Mutating a nanobody against a DUF2829 domain-containing protein

The target is a DUF2829 domain-containing protein, with this sequence: MNIRDAVREAERVGAKGIEREPYGLFIKPTNTTDCCIICTPWKKVPRWEPNYDDLASDDWYVVPEKGSDKNV

The starting nanobody, numbered sequentially like the target, is: QVQLVETGGGLVQAGGSLRLSCVASGGSSRIHIMGWFRQAPGKERDFVAGINSRGRPIYYQDSVKGRFTISRDNAKNTVYLQMNSLKPEDTAVYYCKALVSSTYHLAYAYDVWGRGTLVTVSS

Computed backbone of the complex, before any changes:
């Protein structure tokens, strides 16, 4: 799905956020001064700087609330 | 098991450049993100730069933005850190880190560290 639909679906189902690949680009959308947070396994970084491809891509998916249970 | 070996450290004058390399080898594990950390004397390891499996940089520490560039060559299982406009405060041991998983169970991931390479920037 595109980023707009992914963000809206994540809010609807109470998911942790959205990503484009496992462990790669996991984003937590917020309306705070942290903006959208990029979450790596090693650090959460506020005020994510998307590029054109992130905005135009159709490969976004929702990360369920139990994203730490990635055993499937 | 995946093993990481860093090269490219050394002594350089302020304003100079270095390119670090980290070669990943061993096993049939899938390598997800890779990154560079650094540890200055008396300090903890600090996350410097990270890159995803598609070669997209996902993190730079503010103090290195515009000076350091992380890149990745998946055909060689190698990650690079191009360090330009080096400053004495960049002096540290630089460590490569990778998040890896089994090719059978992508959800089960663990970290691997390299041995480190010393970078010394003199004034």
């Amino acid at each position: 799905m595109n980023i707009r639909d992914a963000v809206r679906e994540a809010e609807r189902v109470g998911a942790k956020g959205i990503e484009r690949e496992p462990y790669g680009l996991f984003i937590k959308p917020t309306n705070t001064t942290d903006c959208c947070i990029i979450c790596t396994p090693w650090k959460k970084v506020p005020r994510w700087e998307p590029n054109y491809d992130d905005l135009a891509s159709d490969d976004w998916y929702v990360v369920p609330e139990k994203g730490s249970d990635k055993n499937v | 098991q995946v093993q990481l070996v860093e090269t490219g450290g050394g002594l350089v004058q302020a304003g100079g450049s270095l390119r670090l390399s980290c070669v990943a080898s061993g096993g049939s594990s899938r390598i997800h993100i890779m990154g560079w950390f650094r540890q200055a004397p008396g300090k903890e390891r600090d996350f410097v730069a990270g890159i995803n499996s598609r070669g997209r940089p996902i993190y730079y520490q503010d103090s290195v933005k515009g000076r350091f560039t992380i890149s990745r060559d998946n055909a060689k299982n190698t990650v690079y850190l191009q360090m330009n406009s080096l400053k004495p405060e960049d002096t540290a041991v630089y460590y490569c880190k990778a998040l890896v998983s089994s090719t059978y169970h992508l959800a089960y991931a663990y970290d691997v560290w390299g041995r480190g390479t010393l970078v010394t920037v003199s004034s």

All structures and binding effects here are model predictions, and experiments might show otherwise.

The first mutant is S53R+Y59L+L99F. In the nanobody, Ser53 hydrogen-bonds to the target's Glu21, Tyr59 lies against its Lys43 and Val45, and Leu99 against its Tyr23 and Pro41. The combination is predicted to be damaging, so the starting design stays. No reliable complex emerges, leaving it unclear whether the extra bulk at 53 and 99 or the missing ring at 59 is responsible.

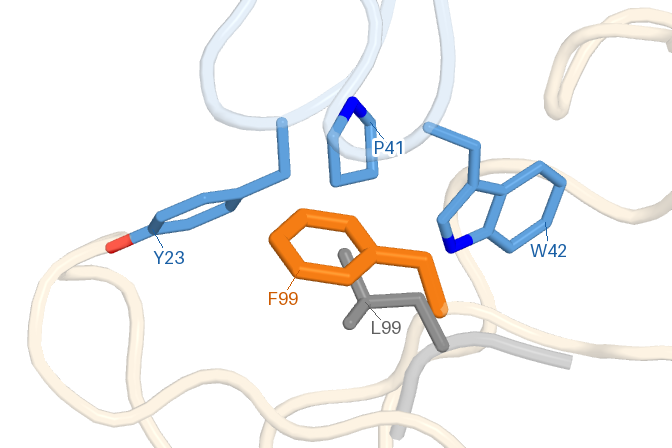
L99F near the target's Tyr23, Pro41 and Trp42, with the old side chain gray, the new one orange and target residues blue. In every panel, a dashed line is a polar contact in that particular model; the discussion ignores those that don't recur across predictions.

R56F+K97S+D111H changes three charged residues. Arg56 touches the target's Asn51 and forms a salt bridge with its Asp54, while Lys97 and Asp111 both rest on the target's Trp42, the aspartate also hydrogen-bonding to it. This mutant ranks lower than the start and is dropped. Its placement is uncertain, but phenylalanine cannot form a salt bridge, and serine offers a tryptophan ring much less surface than lysine does.

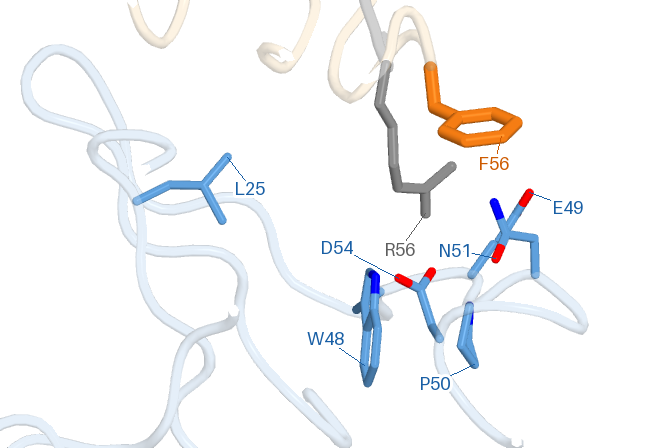
R56F with the target's Glu49, Asn51 and Asp54.

In H32R+S53P+A107V, the outgoing His32 contacts the target's Tyr23, Ser53 bonds to its Glu21, and Ala107 has no steady partner. The set is predicted to be advantageous and becomes the best design so far. Arg32 and Pro53 both lie against Tyr23, while Val107 stays free. The nanobody's Ile33 gains a backbone-to-backbone hydrogen bond with Tyr23, and its Arg54 now packs against and hydrogen-bonds to that tyrosine, though it loses a salt bridge to the target's Asp59. Proline may stiffen CDR2 in a shape that helps enclose Tyr23, but the mutations cannot be credited separately.

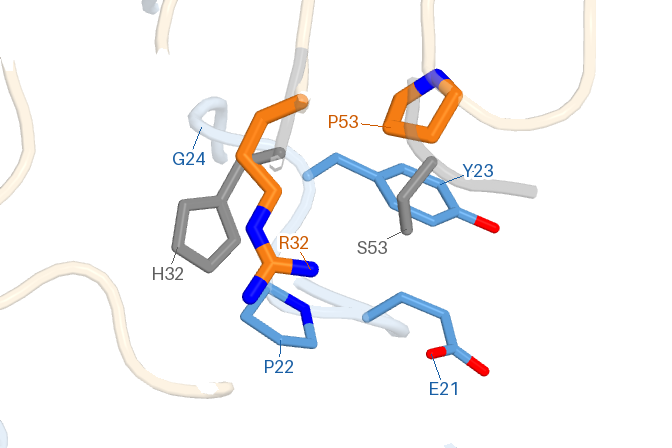
H32R+S53P beside the target's Glu21, Pro22, Tyr23 and Gly24.

N52E+Y110T replaces Asn52, which now touches the target's Tyr23, and Tyr110, which makes no lasting contact. It ranks higher, and both mutations are carried forward. Glu52 only grazes the target's Leu25, Thr110 remains off the interface, and the nanobody's Ile58 picks up packing against the target's Ile38. A small resettling of CDR2 is plausible, although these contacts explain little of the gain.

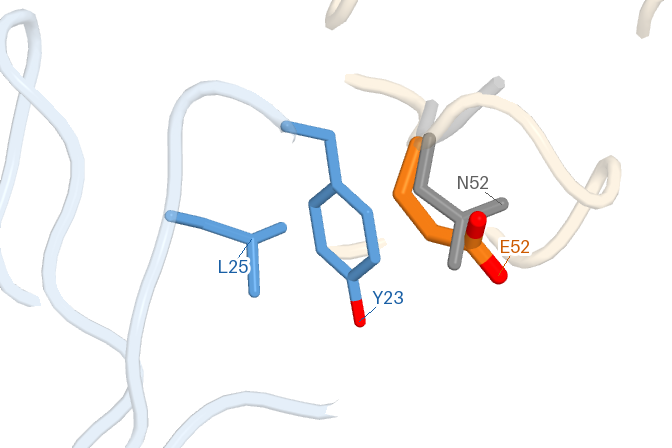
N52E with the target's Tyr23 and Leu25.

R30L+H105F alters two residues that have no consistent contact with the target. The pair is predicted to be tolerated, ranking about level with the best design so far, and is not adopted. Leu30 finds no partner, Phe105 reaches Val72 at the target's C-terminus, and Arg56 loses its packing on the target's Asn51. A contact with a chain end, which is often mobile, may be worth little.

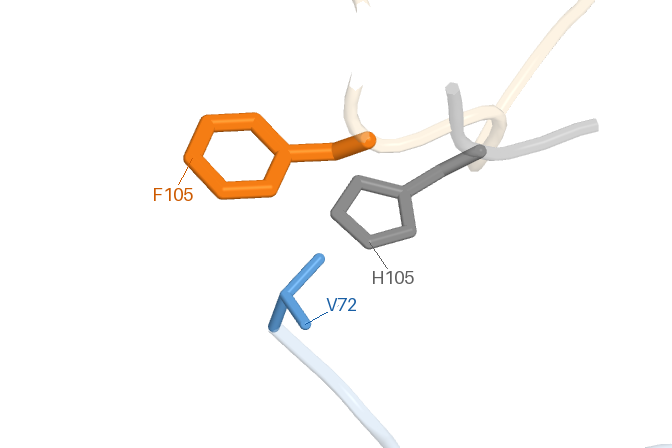
H105F and the target's Val72.

Next is M34V+P53V+K97F. Met34 just brushes the target's Trp42, Pro53 sits on its Tyr23, and Lys97 runs along Trp42. The mutant ranks far lower and is discarded, with no dependable binding mode to inspect. Valine lacks proline's backbone constraint, and a rigid phenylalanine may not fit where a flexible lysine does, but either explanation is conjecture.

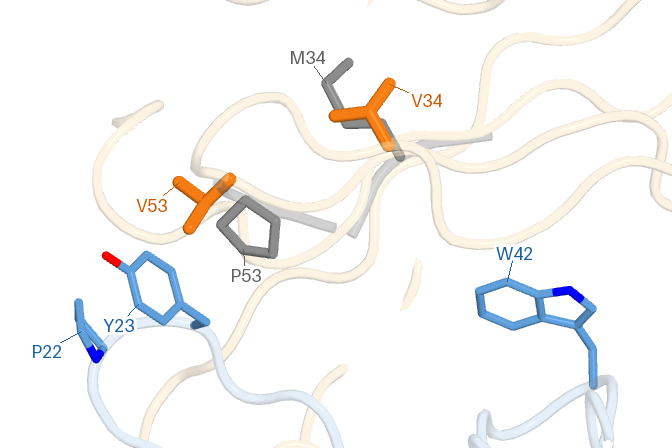
P53V+M34V with the target's Pro22, Tyr23 and Trp42.

I58L+L106Y exchanges Ile58, nestled against the target's Leu25 and Ile38, and Leu106, in light contact with its Tyr23 and Gly24. The prediction is that this is damaging, and neither mutation is kept. Leu58 merely skims the target's Leu25, Ile38, Thr40 and Val45, and Tyr106 makes only a glancing contact with its Glu19. Leucine has the same volume as isoleucine but branches farther out, so the looser packing suggests that shape matters on this hydrophobic patch.

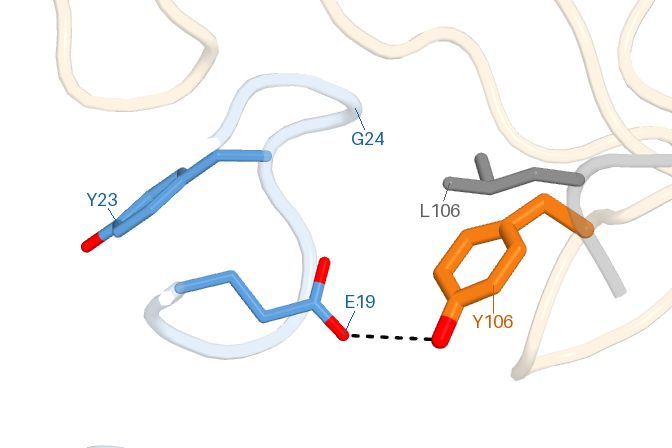
L106Y near the target's Glu19, Tyr23 and Gly24.

With R56Y+A98L, the arginine being replaced hydrogen-bonds to the backbone of the target's Glu49, packs against its Asn51 and pairs with its Asp54. Ala98 sits at the fringe of the target's Trp42. This mutant falls far below the best design so far, which stands. The model cannot place it with confidence. Tyrosine would forfeit the charge pairing, and leucine could crowd the base of CDR3.

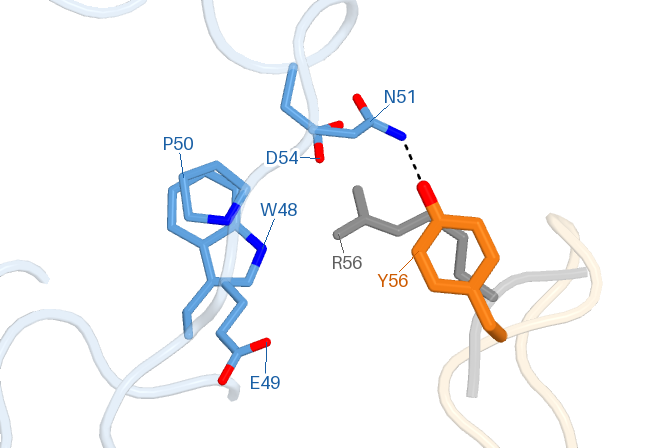
R56Y with the target's Glu49, Asn51 and Asp54.

L99I+V107I+D111T lies wholly in CDR3. Leu99 contacts the target's Gly24 and Trp42, Val107 has no regular partner, and Asp111 hydrogen-bonds to Trp42. The mutant ranks lower and is set aside. Ile99 now packs against the target's Pro41 and Trp42, Ile107 reaches its Gly67, and Ile33 gains its Leu25. However, Thr111 makes no steady contact, and Arg56 slips off the target's Asn51. The added packing apparently fails to repay these losses, including the hydrogen bond to the tryptophan.

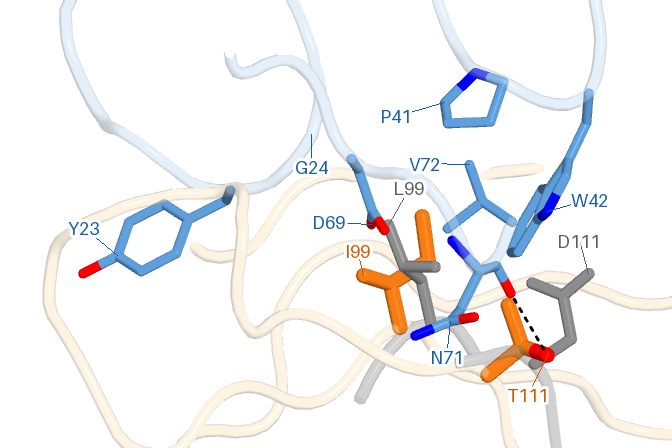
L99I+D111T around the target's Gly24, Pro41 and Trp42.

Y59M+K97W takes Tyr59 from its place against the target's Lys43 and Val45, and Lys97 from its place against Trp42. It is predicted to be severely damaging and goes no further. There is no trustworthy model of the complex. Methionine lacks the flat face that tyrosine offers to those side chains, and tryptophan at 97 may be too bulky beside the target's own.

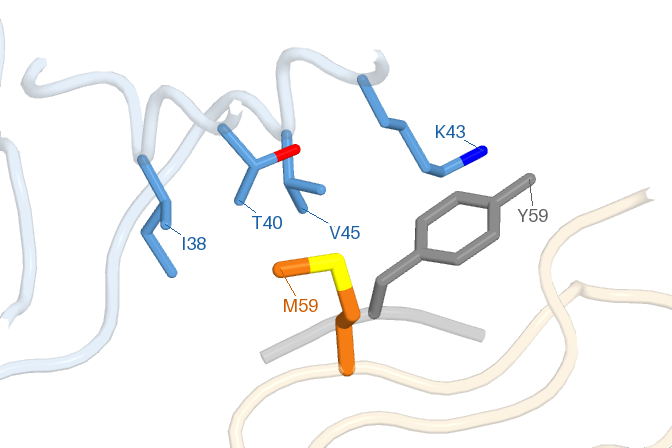
Y59M with the target's Ile38, Thr40, Lys43 and Val45.

G35R+V107A changes Gly35, in marginal contact with the target's Trp42, and returns the noncontacting Val107 to alanine. The result ranks much lower, so the best design so far is unchanged. No convincing docked structure is found. Since the starting design docks with Ala107, suspicion falls on Arg35, which would put a long charged side chain where glycine probably leaves room for the tryptophan.

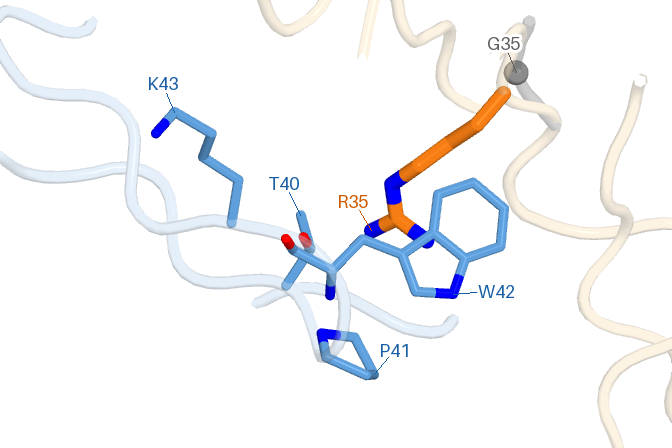
G35R, laid onto the earlier design's pose, with the target's Thr40, Pro41, Trp42 and Lys43.

In S28N+H105F+Y108D, none of the outgoing residues, Ser28, His105 or Tyr108, holds a steady contact with the target. This combination is predicted to be strongly advantageous and takes over as the best design so far. Asn28 and Asp108 stay off the interface, but Phe105 now lies against the target's Pro22, a natural partner for an aromatic ring. The nanobody's Tyr104 gains a hydrogen bond to the target's Glu21, and Glu52 settles onto its Leu25, while Ile58 gives up Ile38. H105F brought no gain when paired with R30L, so it cannot simply take the credit. Perhaps Asp108 lets CDR3 adopt a shape that presents both aromatic residues to this target loop.

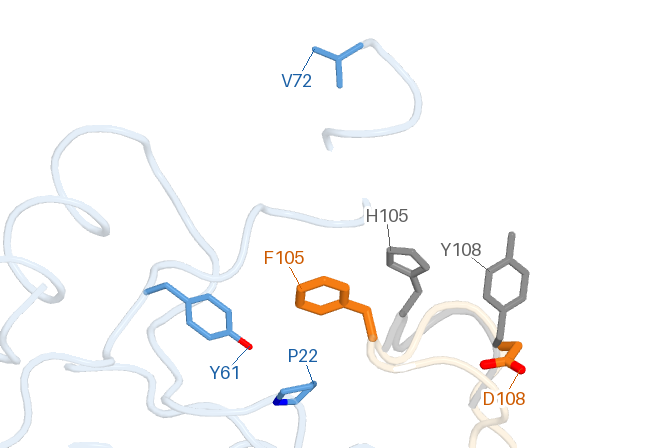
H105F+Y108D with the target's Pro22, Tyr61 and Val72.

G35S+K97S+D111Y alters three neighbors of the target's Trp42. Gly35 touches it faintly, Lys97 packs against it, and Asp111 both packs and hydrogen-bonds. The mutant drops far down the ranking and is not retained. Without a reliable complex the cause is uncertain, but reshaping so much of the tryptophan's surroundings probably spoils its fit.

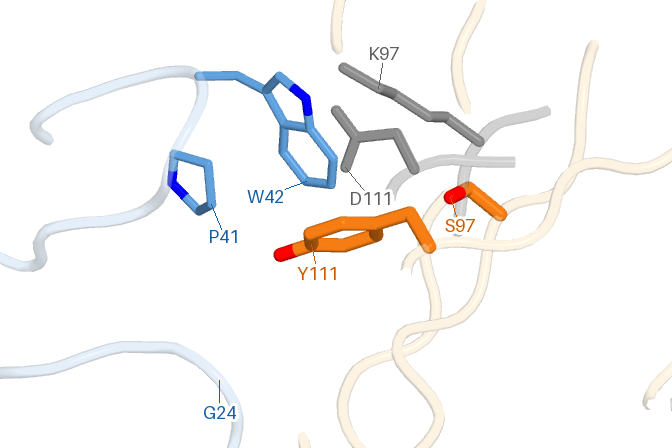
D111Y+K97S beside the target's Gly24, Pro41 and Trp42.

R32H+P53S+T110Y restores three starting residues. Arg32 at this stage hydrogen-bonds to the backbone of the target's Pro22 and, like Pro53, packs against its Tyr23, while Thr110 has no partner. The reversion is predicted to be highly damaging and is left behind. His32 contacts the target's Tyr23 and Gly24, Ser53 only grazes its Pro22, and Tyr110 remains free. Leu99 gains packing on Trp42, but Ile33 loses its backbone bond to Tyr23, and Phe105 and Leu106 both leave Pro22. This suggests that Arg32 and Pro53 help set the grip on this loop that CDR3 relies on, although position 110 may also contribute.

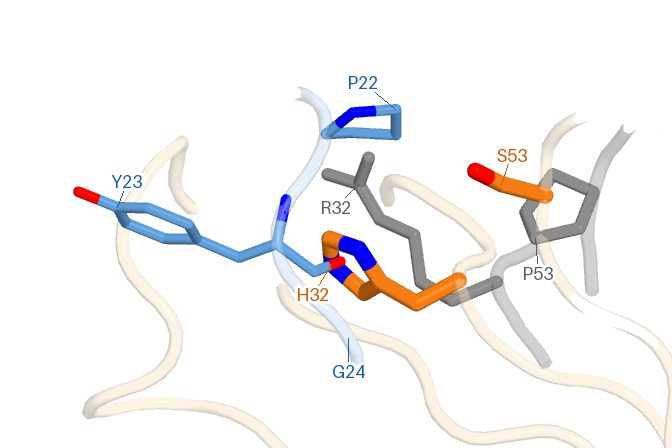
R32H+P53S with the target's Pro22, Tyr23 and Gly24.

G35I+R56M+D111E replaces Gly35 at the edge of the target's Trp42, Arg56 against its Asn51 and Asp54, and Asp111, which bonds to and packs on Trp42. It ranks well below the best design so far, by a large margin, and is dropped. Ile35 does pack against Trp42, and Glu111 preserves the aspartate's contacts, but Met56 has no salt bridge and only skims the target's Glu49 and Asn51. Ile33 gains the target's Leu25 and Pro41, and the nanobody's Arg54 gains its Arg20. Meanwhile Arg32 lets go of Pro22 and Tyr23, and Ile33 loses its backbone bond. The bulk at 35 may displace CDR1, compounding the lost charge pair.

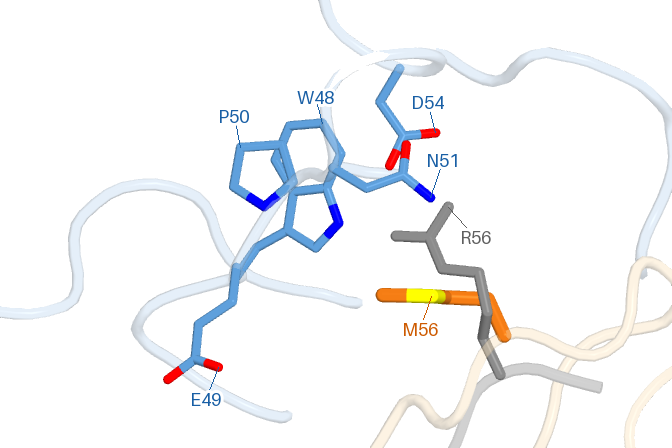
R56M with the target's Glu49, Asn51 and Asp54.

Y59W+D111V changes the tyrosine lying on the target's Lys43 and Val45 and the aspartate bonded to its Trp42. The predicted damage is large, and both mutations are discarded. The complex cannot be modeled reliably. Valine's side chain cannot accept a hydrogen bond, and tryptophan may be too broad for the space at 59.

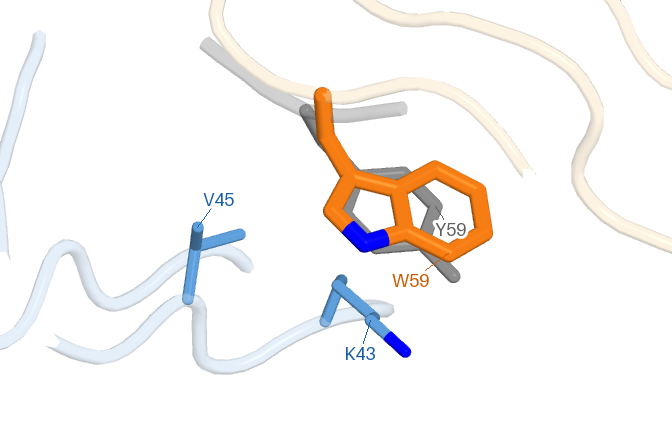
Y59W against the target's Lys43 and Val45.

In P53W+R54L+L106E, Pro53 starts against the target's Tyr23 and Leu106 against its Pro22. The nanobody's Arg54 also touches Tyr23 and forms a salt bridge with the target's Asp54, despite the like charge of the target's Arg20 nearby. This mutant ranks far lower and is not kept. It has no credible binding mode, perhaps because it removes a backbone constraint and a charge pair while putting an acid on a nonpolar contact.

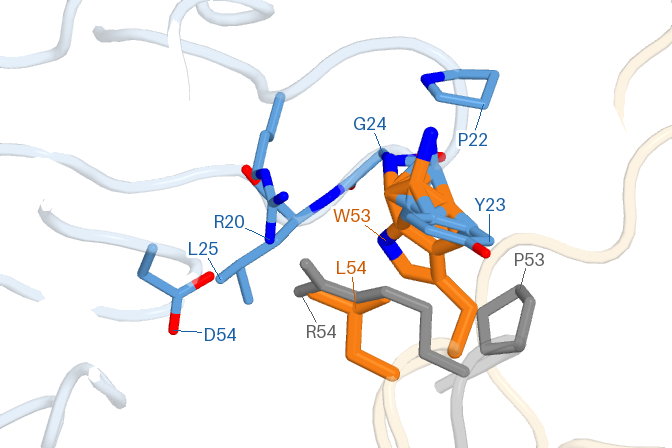
R54L+P53W with the target's Arg20, Pro22, Tyr23 and Asp54.

The best design overall carries S28N+H32R+N52E+S53P+H105F+A107V+Y108D+Y110T. It ranks far higher than the start and has a confidently predicted interface. Its sequence is: QVQLVETGGGLVQAGGSLRLSCVASGGNSRIRIMGWFRQAPGKERDFVAGIEPRGRPIYYQDSVKGRFTISRDNAKNTVYLQMNSLKPEDTAVYYCKALVSSTYFLVDATDVWGRGTLVTVSS

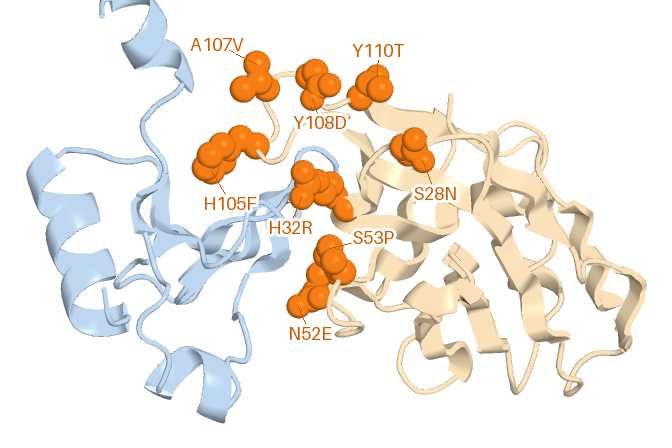
The final complex, with the target pale blue, the nanobody pale orange and the side chains that differ from the start as orange spheres.

The predictions favor a binder that holds two parts of this target, the loop from Glu21 to Gly24 and the side chain of Trp42. At the loop, they favor nanobody Arg32 and Pro53 against Tyr23, a backbone hydrogen bond from Ile33, nonpolar Phe105 and Leu106 against Pro22, and Tyr104 bonding to Glu21. Around Trp42, they favor hydrophobic Ile33, Phe37 and Phe47, the long flexible chain of Lys97, a hydrogen-bond acceptor such as Asp111, and the room left by Gly35. To either side, the preferred designs keep arginines at 54 and 56 for the target's Asp54, isoleucine at 58 for its Leu25, and tyrosine at 59 for its Lys43 and Val45.

The changes to avoid, by these predictions, are crowding Trp42, removing the charge at 56, and replacing Pro53, Tyr59 or Lys97. Because every mutant combines mutations, these preferences are inferences about individual positions. Extra contacts alone do not reliably improve a design, and the higher-ranking mutants all include changes away from the interface, so residues that may shape the loops deserve attention too.